The target is a CopZ zinc binding domain-containing protein from Pseudomonadota.

Target sequence: MGNCCSSGSKKSSADTDCATNIPKTAYCPVDGQSCRSVELRTVLHHLKRPHANRPATQGYYFCDNKECDVVYFGQDGTVITRHDVRSEVGQKSSSPDRVICYCFGITEREVLGETDHQPGSSAKEFVIEQTRLHNCACDVRNPSGRCCLKDFPKAKPLPS

Starting binder: MSPRLRRFLERIVREMEKNNFDEYEVNDAALMAYISEGLSLEEYLELLEEAIKEWEAYERRKAQ

Predicted structure:
């Protein structure tokens, strides 16, 4: 039986006394696009100097718009930009050197270069196995807080 | 810093020096302690702050 704001993926219809029910989406205050929620611990991991400038405890959202400087924003309108985070955000890049898997530092170029790779030794298969073994923390290490496997290019048959 | 957090910090410093961590690796090590050891948010922020200070001192020593 889940409690209000911290349990499962369901809307909190049974917990009327919960102070907040964090919406799964919100609009970016700069570009107006719908953005998915992200956990505070993910924001803290990527934020420069979180110990010196602790972000407010609230709901946060990830902006993946490549033309927008906002990376995260809070329910109170607080904006965290590219200059406020430690690393380049792969979801905002078109470069083949963009990081696809932050847990293991795998880039798009590395994945695309695997067309002649031996079966069972691809970067994607490695990440799948590591995820199964609970060695991955994409929910925090990926700036979006989502599984990085969704960002891998689909497998293609090798042309001859 | 509590004795428990000091143990985690000492582990991070040992691995940092052994493996020549960059800042991301130090941050990730503190994050892994937070997730796996059930630290509170305040404990995590304290651990991270101290780990970054140790990393900066380590980098200065290497530059000499």
């Amino acid at each position: 039986m889940g409690n209000c704001c911290s349990s499962g993926s369901k809307k909190s219809s049974a917990d009327t006394d919960c102070a907040t029910n964090i919406p799964k989406t919100a609009y970016c205050p700069v570009d107006g696009q719908s953005c998915r929620s992200v956990e505070l611990r993910t924001v803290l991991h990527h934020l420069k100097r979180p110990h010196a400038n602790r972000p407010a405890t609230q709901g946060y959202y990830f902006c993946d718009n490549k033309e927008c400087d906002v990376v995260y924003f809070g329910q109170d309108g607080t904006v965290i930009t590219r200059h406020d985070v430690r690393s380049e955000v792969g979801q905002k890049s078109s470069s083949p050197d963009r990081v696809i898997c932050y847990c293991f530092g795998i880039t798009e170029r590395e994945v695309l270069g695997e067309t002649d790779h031996q079966p069972g030794s691809s970067a994607k298969e490695f990440v799948i196995e590591q995820t199964r073994l609970h060695n991955c923390a994409c929910d925090v290490r990926n700036p979006s807080g989502r599984c990085c496997l969704k960002d891998f290019p689909k497998a293609k048959p090798l042309p001859s | 810093m509590s004795p428990r957090l000091r143990r985690f910090l000492e582990r991070i410093v040992r691995e940092m020096e052994k493996n020549n961590f960059d800042e991301y690796e130090v941050n990730d090590a503190a994050l892994m302690a937070y997730i796996s050891e059930g630290l509170s948010l305040e404990e995590y922020l304290e651990l991270l702050e101290e780990a970054i200070k140790e990393w900066e001192a380590y980098e200065r020593r290497k530059a000499q």

Every structure and effect described here comes from computer prediction, and none has been confirmed by experiment.

Q: What happens if we swap the binder's Y to F at position 34, in helix 2, and L to F at position 41, in helix 3?

A: The pair is predicted to be harmful, so the starting binder remains the parent sequence. Neither version settles reliably on the target, which leaves no contacts to explain the difference.

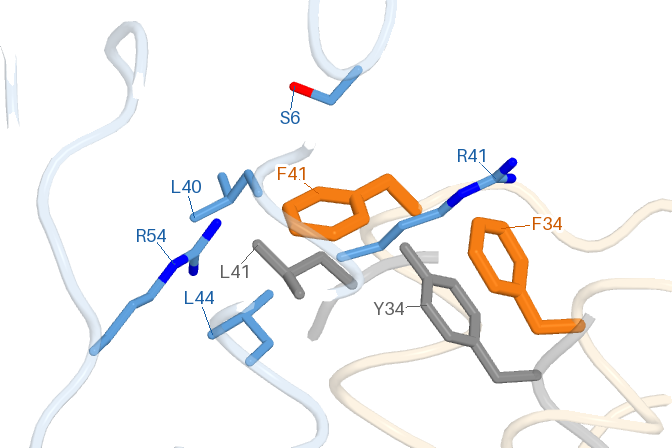
Y to F at position 34 and L to F at position 41 near target L40, R41 and L44, with old side chains gray, new ones orange and target residues blue. Dashes in these pictures mark polar contacts in a single prediction; some don't hold up in repeat predictions, and the text doesn't count them.

Q: What about L to K at position 41 and E to I at position 42, both in helix 3?

A: The modelled interaction gets weaker, and the parent stays. One swap adds a positive charge and the other removes a negative one, but the binder's placement is still too uncertain to say why that matters.

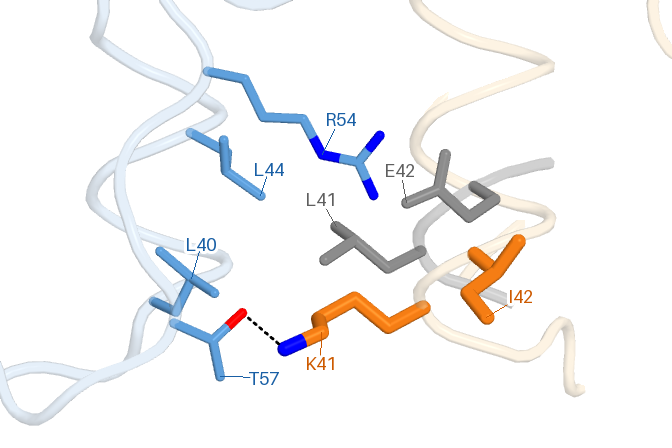
L to K at position 41 and E to I at position 42, with target L40, L44, R54 and T57.

Q: Suppose we try R to K at position 11, in helix 1, and L to Y at position 45, in helix 3?

A: The modelled interaction gets much stronger, and this mutant becomes the parent sequence. The binder now has a defined position, with its Y45 lying against target L44, P50, H51 and R54. A tyrosine ring offers a broad face to both nonpolar groups and the flat end of an arginine. Binder K11 makes no lasting contact, so the tyrosine is the likelier cause, though the swaps are not tested separately.

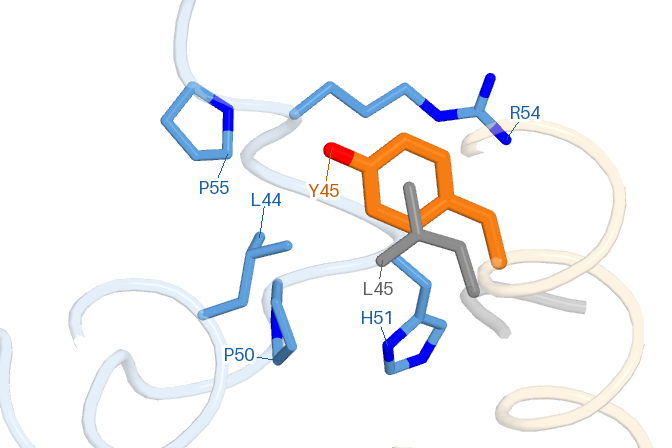
L to Y at position 45, with target L44, P50, H51, R54 and P55.

Q: What if helix 3 takes E to Y at position 42 and Y to L at position 45?

A: This is predicted to destabilize the complex severely, and the parent is kept. In the parent, binder E42 forms a salt bridge with target R54, which the Y45 ring also touches. The mutant gives up both charge and ring and has no dependable placement. A tyrosine three positions earlier apparently cannot make up for them.

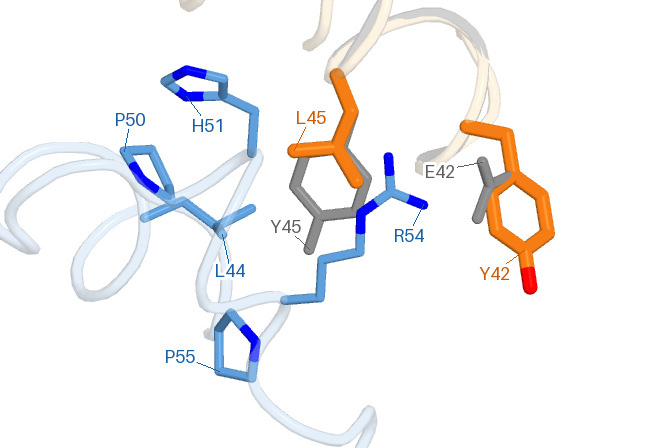
E to Y at position 42 and Y to L at position 45, overlaid on the parent's pose beside target L44, P50, H51 and R54.

Q: How does the binder respond to N to Q at position 27, in helix 2, and Y to V at position 44, in helix 3?

A: The modelled interaction gets much weaker, so neither swap is kept. Binder N27 hydrogen-bonds to target R86, whereas the longer glutamine meets the backbone of target L47 and the ring of P50. Binder Y44 rests on target L44, a contact the short valine fails to hold. Binder Y34 also replaces I35 against target R41, so the loss may reflect a wider rearrangement.

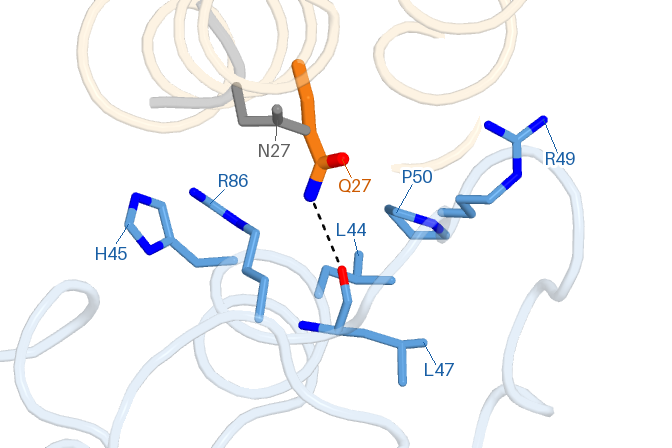
N to Q at position 27, with target L47, P50 and R86.

Q: Now take D to N at position 28, in helix 2, and Y to F at position 45. What follows?

A: These swaps are predicted to be harmful, and the parent stands. Binder D28 hydrogen-bonds to target H45 and pairs with target R141, but the neutral asparagine only grazes H45. Phenylalanine, lacking the hydroxyl, lies against target R54 and P55 and leaves L44, P50 and H51. Either change could be responsible, and a new salt bridge from binder E23 to target R49 does not offset them.

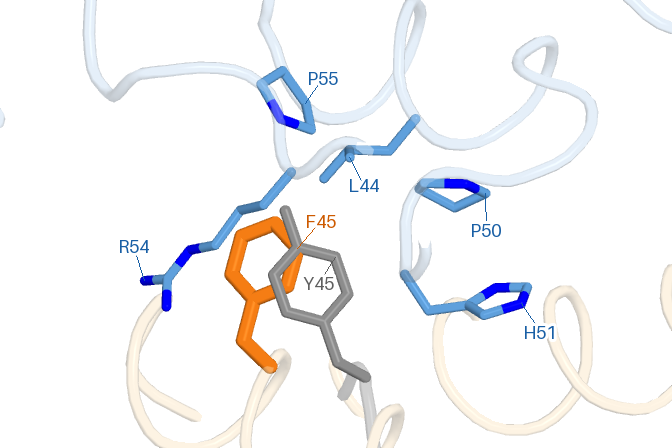
Y to F at position 45, with target L44, P50, H51, R54 and P55.

Q: What do D to W at position 28 and Y to M at position 44 do?

A: They are predicted to destabilize the complex greatly and are dropped. Tryptophan lies against target H45, V140 and R141, but gives up the aspartate's hydrogen bond and salt bridge. Methionine still reaches target L44, while binder M32 loses target A137 and V140. Bulk seems a poor substitute for negative charge here, although the methionine may share the blame.

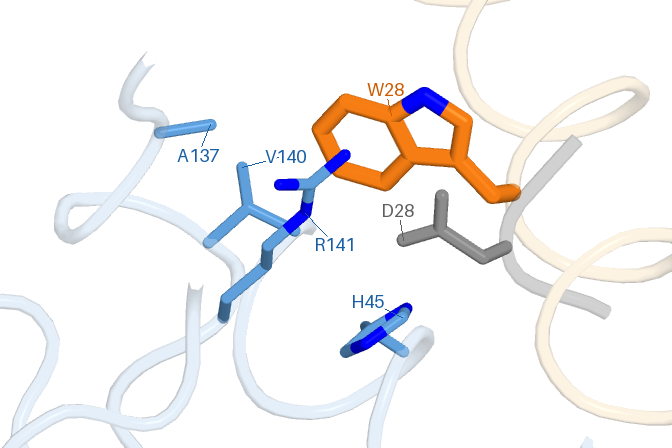
D to W at position 28, with target H45, V140 and R141.

Q: And Y to W at position 45, with E to A at position 49, one turn along helix 3?

A: The modelled interaction weakens, leaving the parent in place. Tryptophan keeps target L44, P50 and R54, and trades H51 for P55. Binder E49 touches target H51, which the small alanine no longer does steadily. The larger ring seems to find room, so the cost may lie partly in the missing glutamate, or in binder N27 losing target R86.

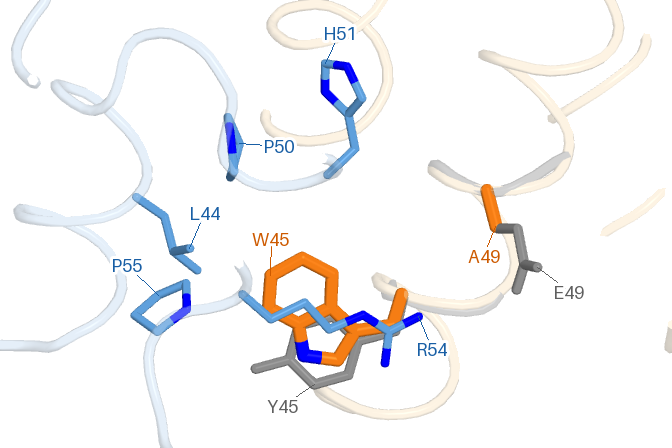
Y to W at position 45 and E to A at position 49, with the parent overlaid on the new pose near target L44, P50, H51 and R54.

Q: Where do Y to K at position 44 and E to H at position 49 lead?

A: To a much weaker modelled interaction, so we keep the parent. Its Y44 covers target L44 and its E49 meets target H51, but the mutant cannot be placed with confidence. A charged lysine is plausibly a poor partner for leucine, and losing an acid may hurt beside an arginine-rich surface.

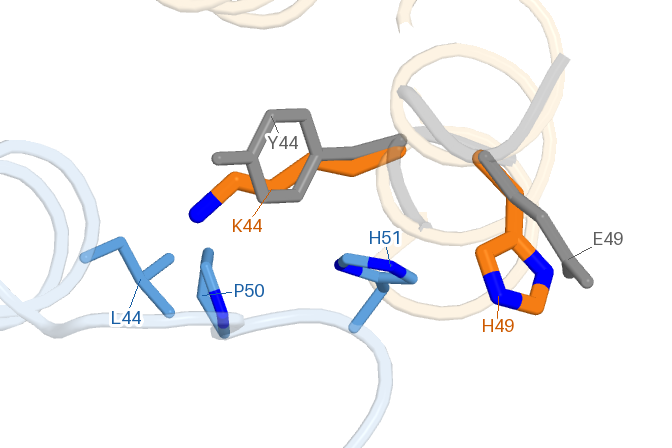
Y to K at position 44 and E to H at position 49, overlaid on the parent's pose with target L44, P50 and H51.

Q: What if Y to L at position 45 accompanies E to A at position 49?

A: The combination is predicted to be very harmful and is set aside. Leucine holds target L44 but loses the tyrosine's contacts with P50, H51 and R54, while alanine still touches target H51. The same alanine paired with tryptophan costs less, which suggests that position 45 benefits from a broad aromatic side chain.

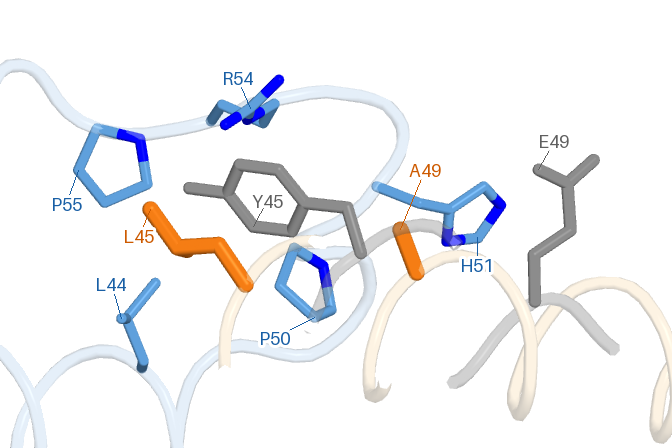
Y to L at position 45 and E to A at position 49, with target L44, P50, H51 and R54.

Q: How about Y to N at position 24, in helix 2, and L to V at position 41?

A: The modelled interaction gets far weaker, and the parent is unchanged. Binder Y24 lies against target H45 and R86, whereas asparagine just brushes R86. Binder L41 lightly touches target L40, L44 and T57, and valine keeps only a faint contact with L40. Both side chains shrink, which probably loosens the fit, and binder D28 also loses its salt bridge to target R141.

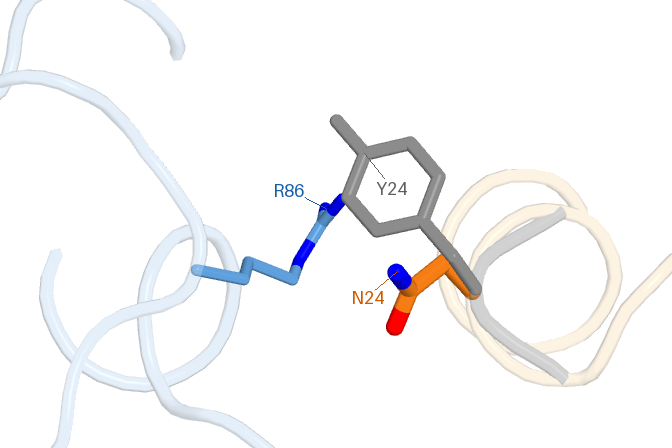
Y to N at position 24, with the parent overlaid on the new pose beside target R86.

Q: What comes of Y to S at position 45 and I to M at position 52, both in helix 3?

A: A large predicted destabilization, with no reliable placement, so the parent carries on. Serine keeps a hydroxyl but has no ring to span target L44, P50, H51 and R54. Binder I52 only skims target H51 in the parent, making the lost ring the more likely cause.

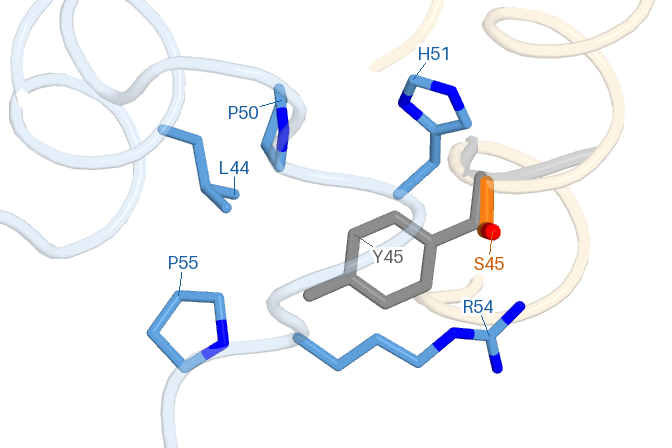
Y to S at position 45, overlaid on the parent's pose with target L44, P50, H51 and R54.

Q: Consider E to K at position 17, in helix 1, and S to K at position 36, in helix 2. What changes?

A: The pair is predicted to be helpful, and this mutant becomes the parent sequence. Neither position touches the target steadily before or after, so direct contacts do not explain the gain. Elsewhere, binder E23 gains a salt bridge to target R49, Y24 moves from target H45 to K48, and N27 leaves target R86 to hydrogen-bond with the K48 backbone. The lysines may act indirectly, and neither can be credited alone.

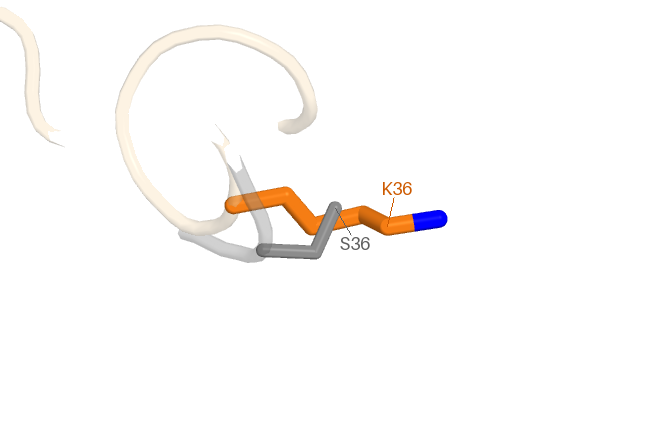
S to K at position 36, with no target residue close enough to draw.

Q: From this parent, what do L to Q at position 41 and Y to T at position 45 bring?

A: The modelled interaction gets much weaker, and both are discarded. In the parent, binder L41 rests on target L40, while Y45 lies against target L44, R54 and P55 and hydrogen-bonds to the P55 backbone. The mutant has no settled position, probably because a polar glutamine and a short threonine cover this partly nonpolar surface poorly.

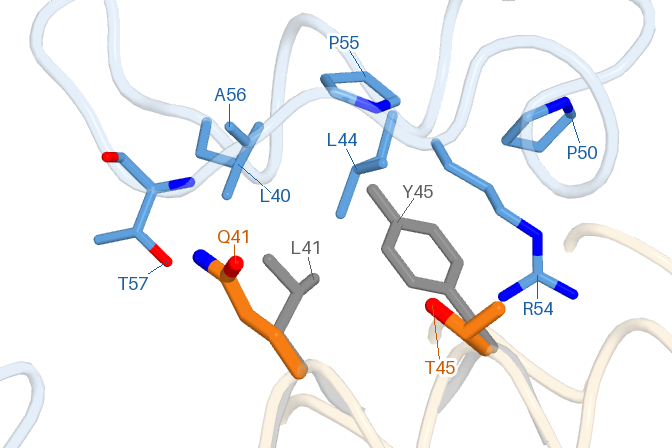
L to Q at position 41 and Y to T at position 45, overlaid on the parent's pose with target L40, L44, R54 and P55.

Q: What happens with Y to R at position 45 and E to L at position 49?

A: They are predicted to be very harmful, so the parent stays. Its Y45 and E49 both engage target R54, the glutamate through a salt bridge. The swaps remove that negative charge and put a positive one where the ring was. Repulsion is a reasonable guess, though the mutant's placement is too uncertain to show it.

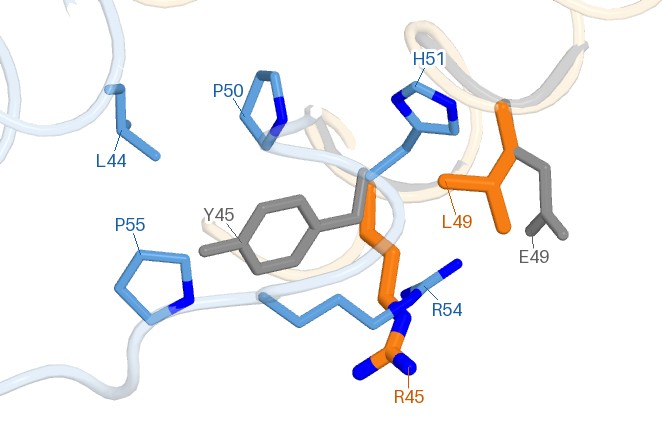
Y to R at position 45 and E to L at position 49, overlaid on the parent's pose with target L44, H51, R54 and P55.

Q: And L to I at position 31, in helix 2, with L to P at position 41?

A: The predicted complex is strongly destabilized, and neither swap goes forward. Binder L31 touches target L44 and H45, while isoleucine keeps H45 and exchanges L44 for V140. Proline loses the contact with target L40 and, lacking a backbone NH, may disturb helix 3. Binder Y24 and N27 also let go of target K48.

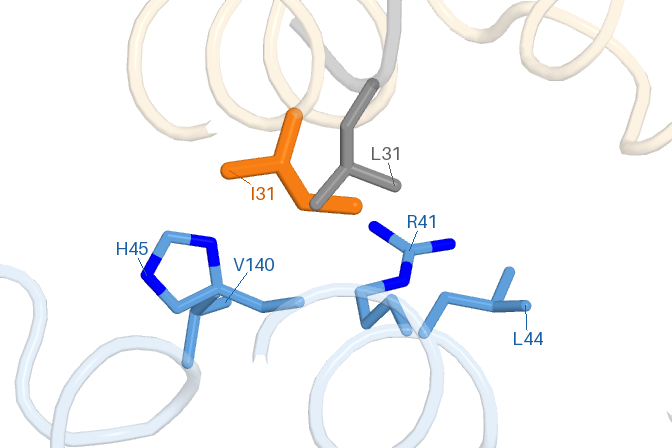
L to I at position 31, with target L44, H45 and V140.

Q: What about Y to I at position 44 together with Y to F at position 45?

A: The modelled interaction weakens sharply, and we retain the parent. Both of its tyrosines touch target L44, and the mutant has no trustworthy placement. Isoleucine removes one ring, while phenylalanine lacks the hydroxyl that could bond to the target P55 backbone. Staying hydrophobic is apparently not enough for this pair.

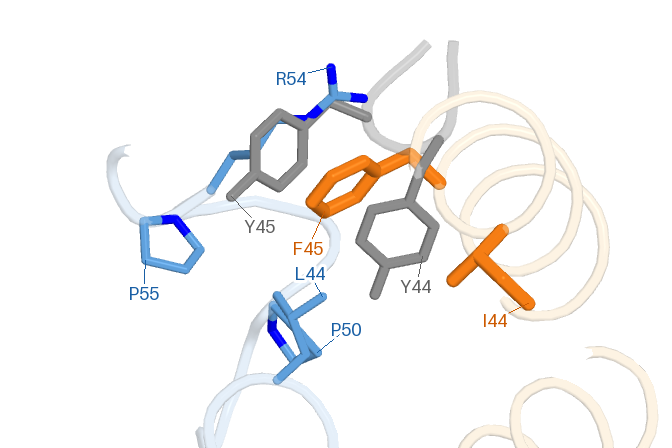
Y to I at position 44 and Y to F at position 45, with target L44, P50, R54 and P55.

Q: Suppose helix 3 takes L to K at position 41 and L to Y at position 48?

A: This is predicted to destabilize the complex heavily, so the parent remains. Binder L41 sits on target L40, and binder L48 against target P50 and H51. Lysine brings charge to a nonpolar contact and tyrosine may crowd the other site, but without a reliable placement both explanations are tentative.

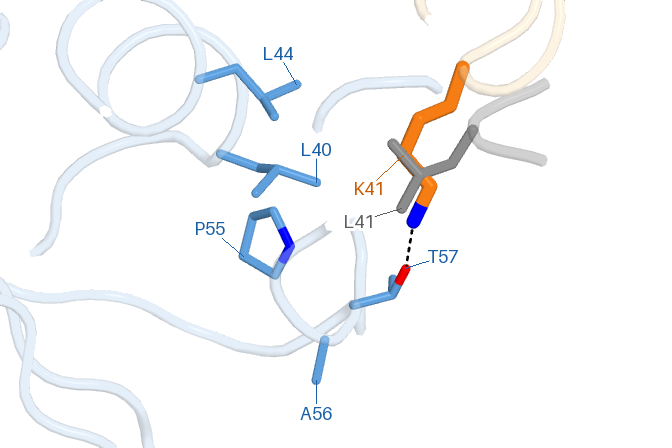
L to K at position 41, with target L40, L44, P55 and T57.

The best design overall carries R to K at position 11, E to K at position 17, S to K at position 36 and L to Y at position 45. Its predicted interaction is far stronger than the starting binder's, and its interface is modelled with confidence.

Final sequence: MSPRLRRFLEKIVREMKKNNFDEYEVNDAALMAYIKEGLSLEEYYELLEEAIKEWEAYERRKAQ

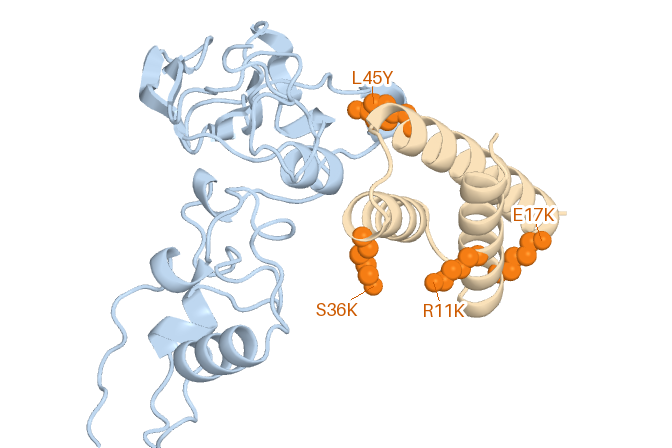
The whole final complex, with the target pale blue, the binder pale orange and the side chains that differ from the start as orange spheres.

The predictions favor a binder whose helices 2 and 3 cover the patch around target L44. Tyrosine at binder position 45 appears central, lying against target L44, R54 and P55 and hydrogen-bonding to the P55 backbone. Around it, the binder's L31, Y34 and Y44 also meet target L44, its I35 meets target R41, its L41 meets target L40, and its L48 and I52 meet target H51.

At the edges, the predictions favor acids facing arginines: binder E23 with target R49, D28 with target R86, and E49 with target R54. Binder Y24 and N27 add a ring and a hydrogen bond at target K48.

Since the swaps come in pairs, the cautions about single positions are inferences. The models argue against replacing Y45, especially with a nonaromatic residue, against shrinking Y24 or Y44, against charge or proline at position 41, and against removing the acids at positions 28 and 49.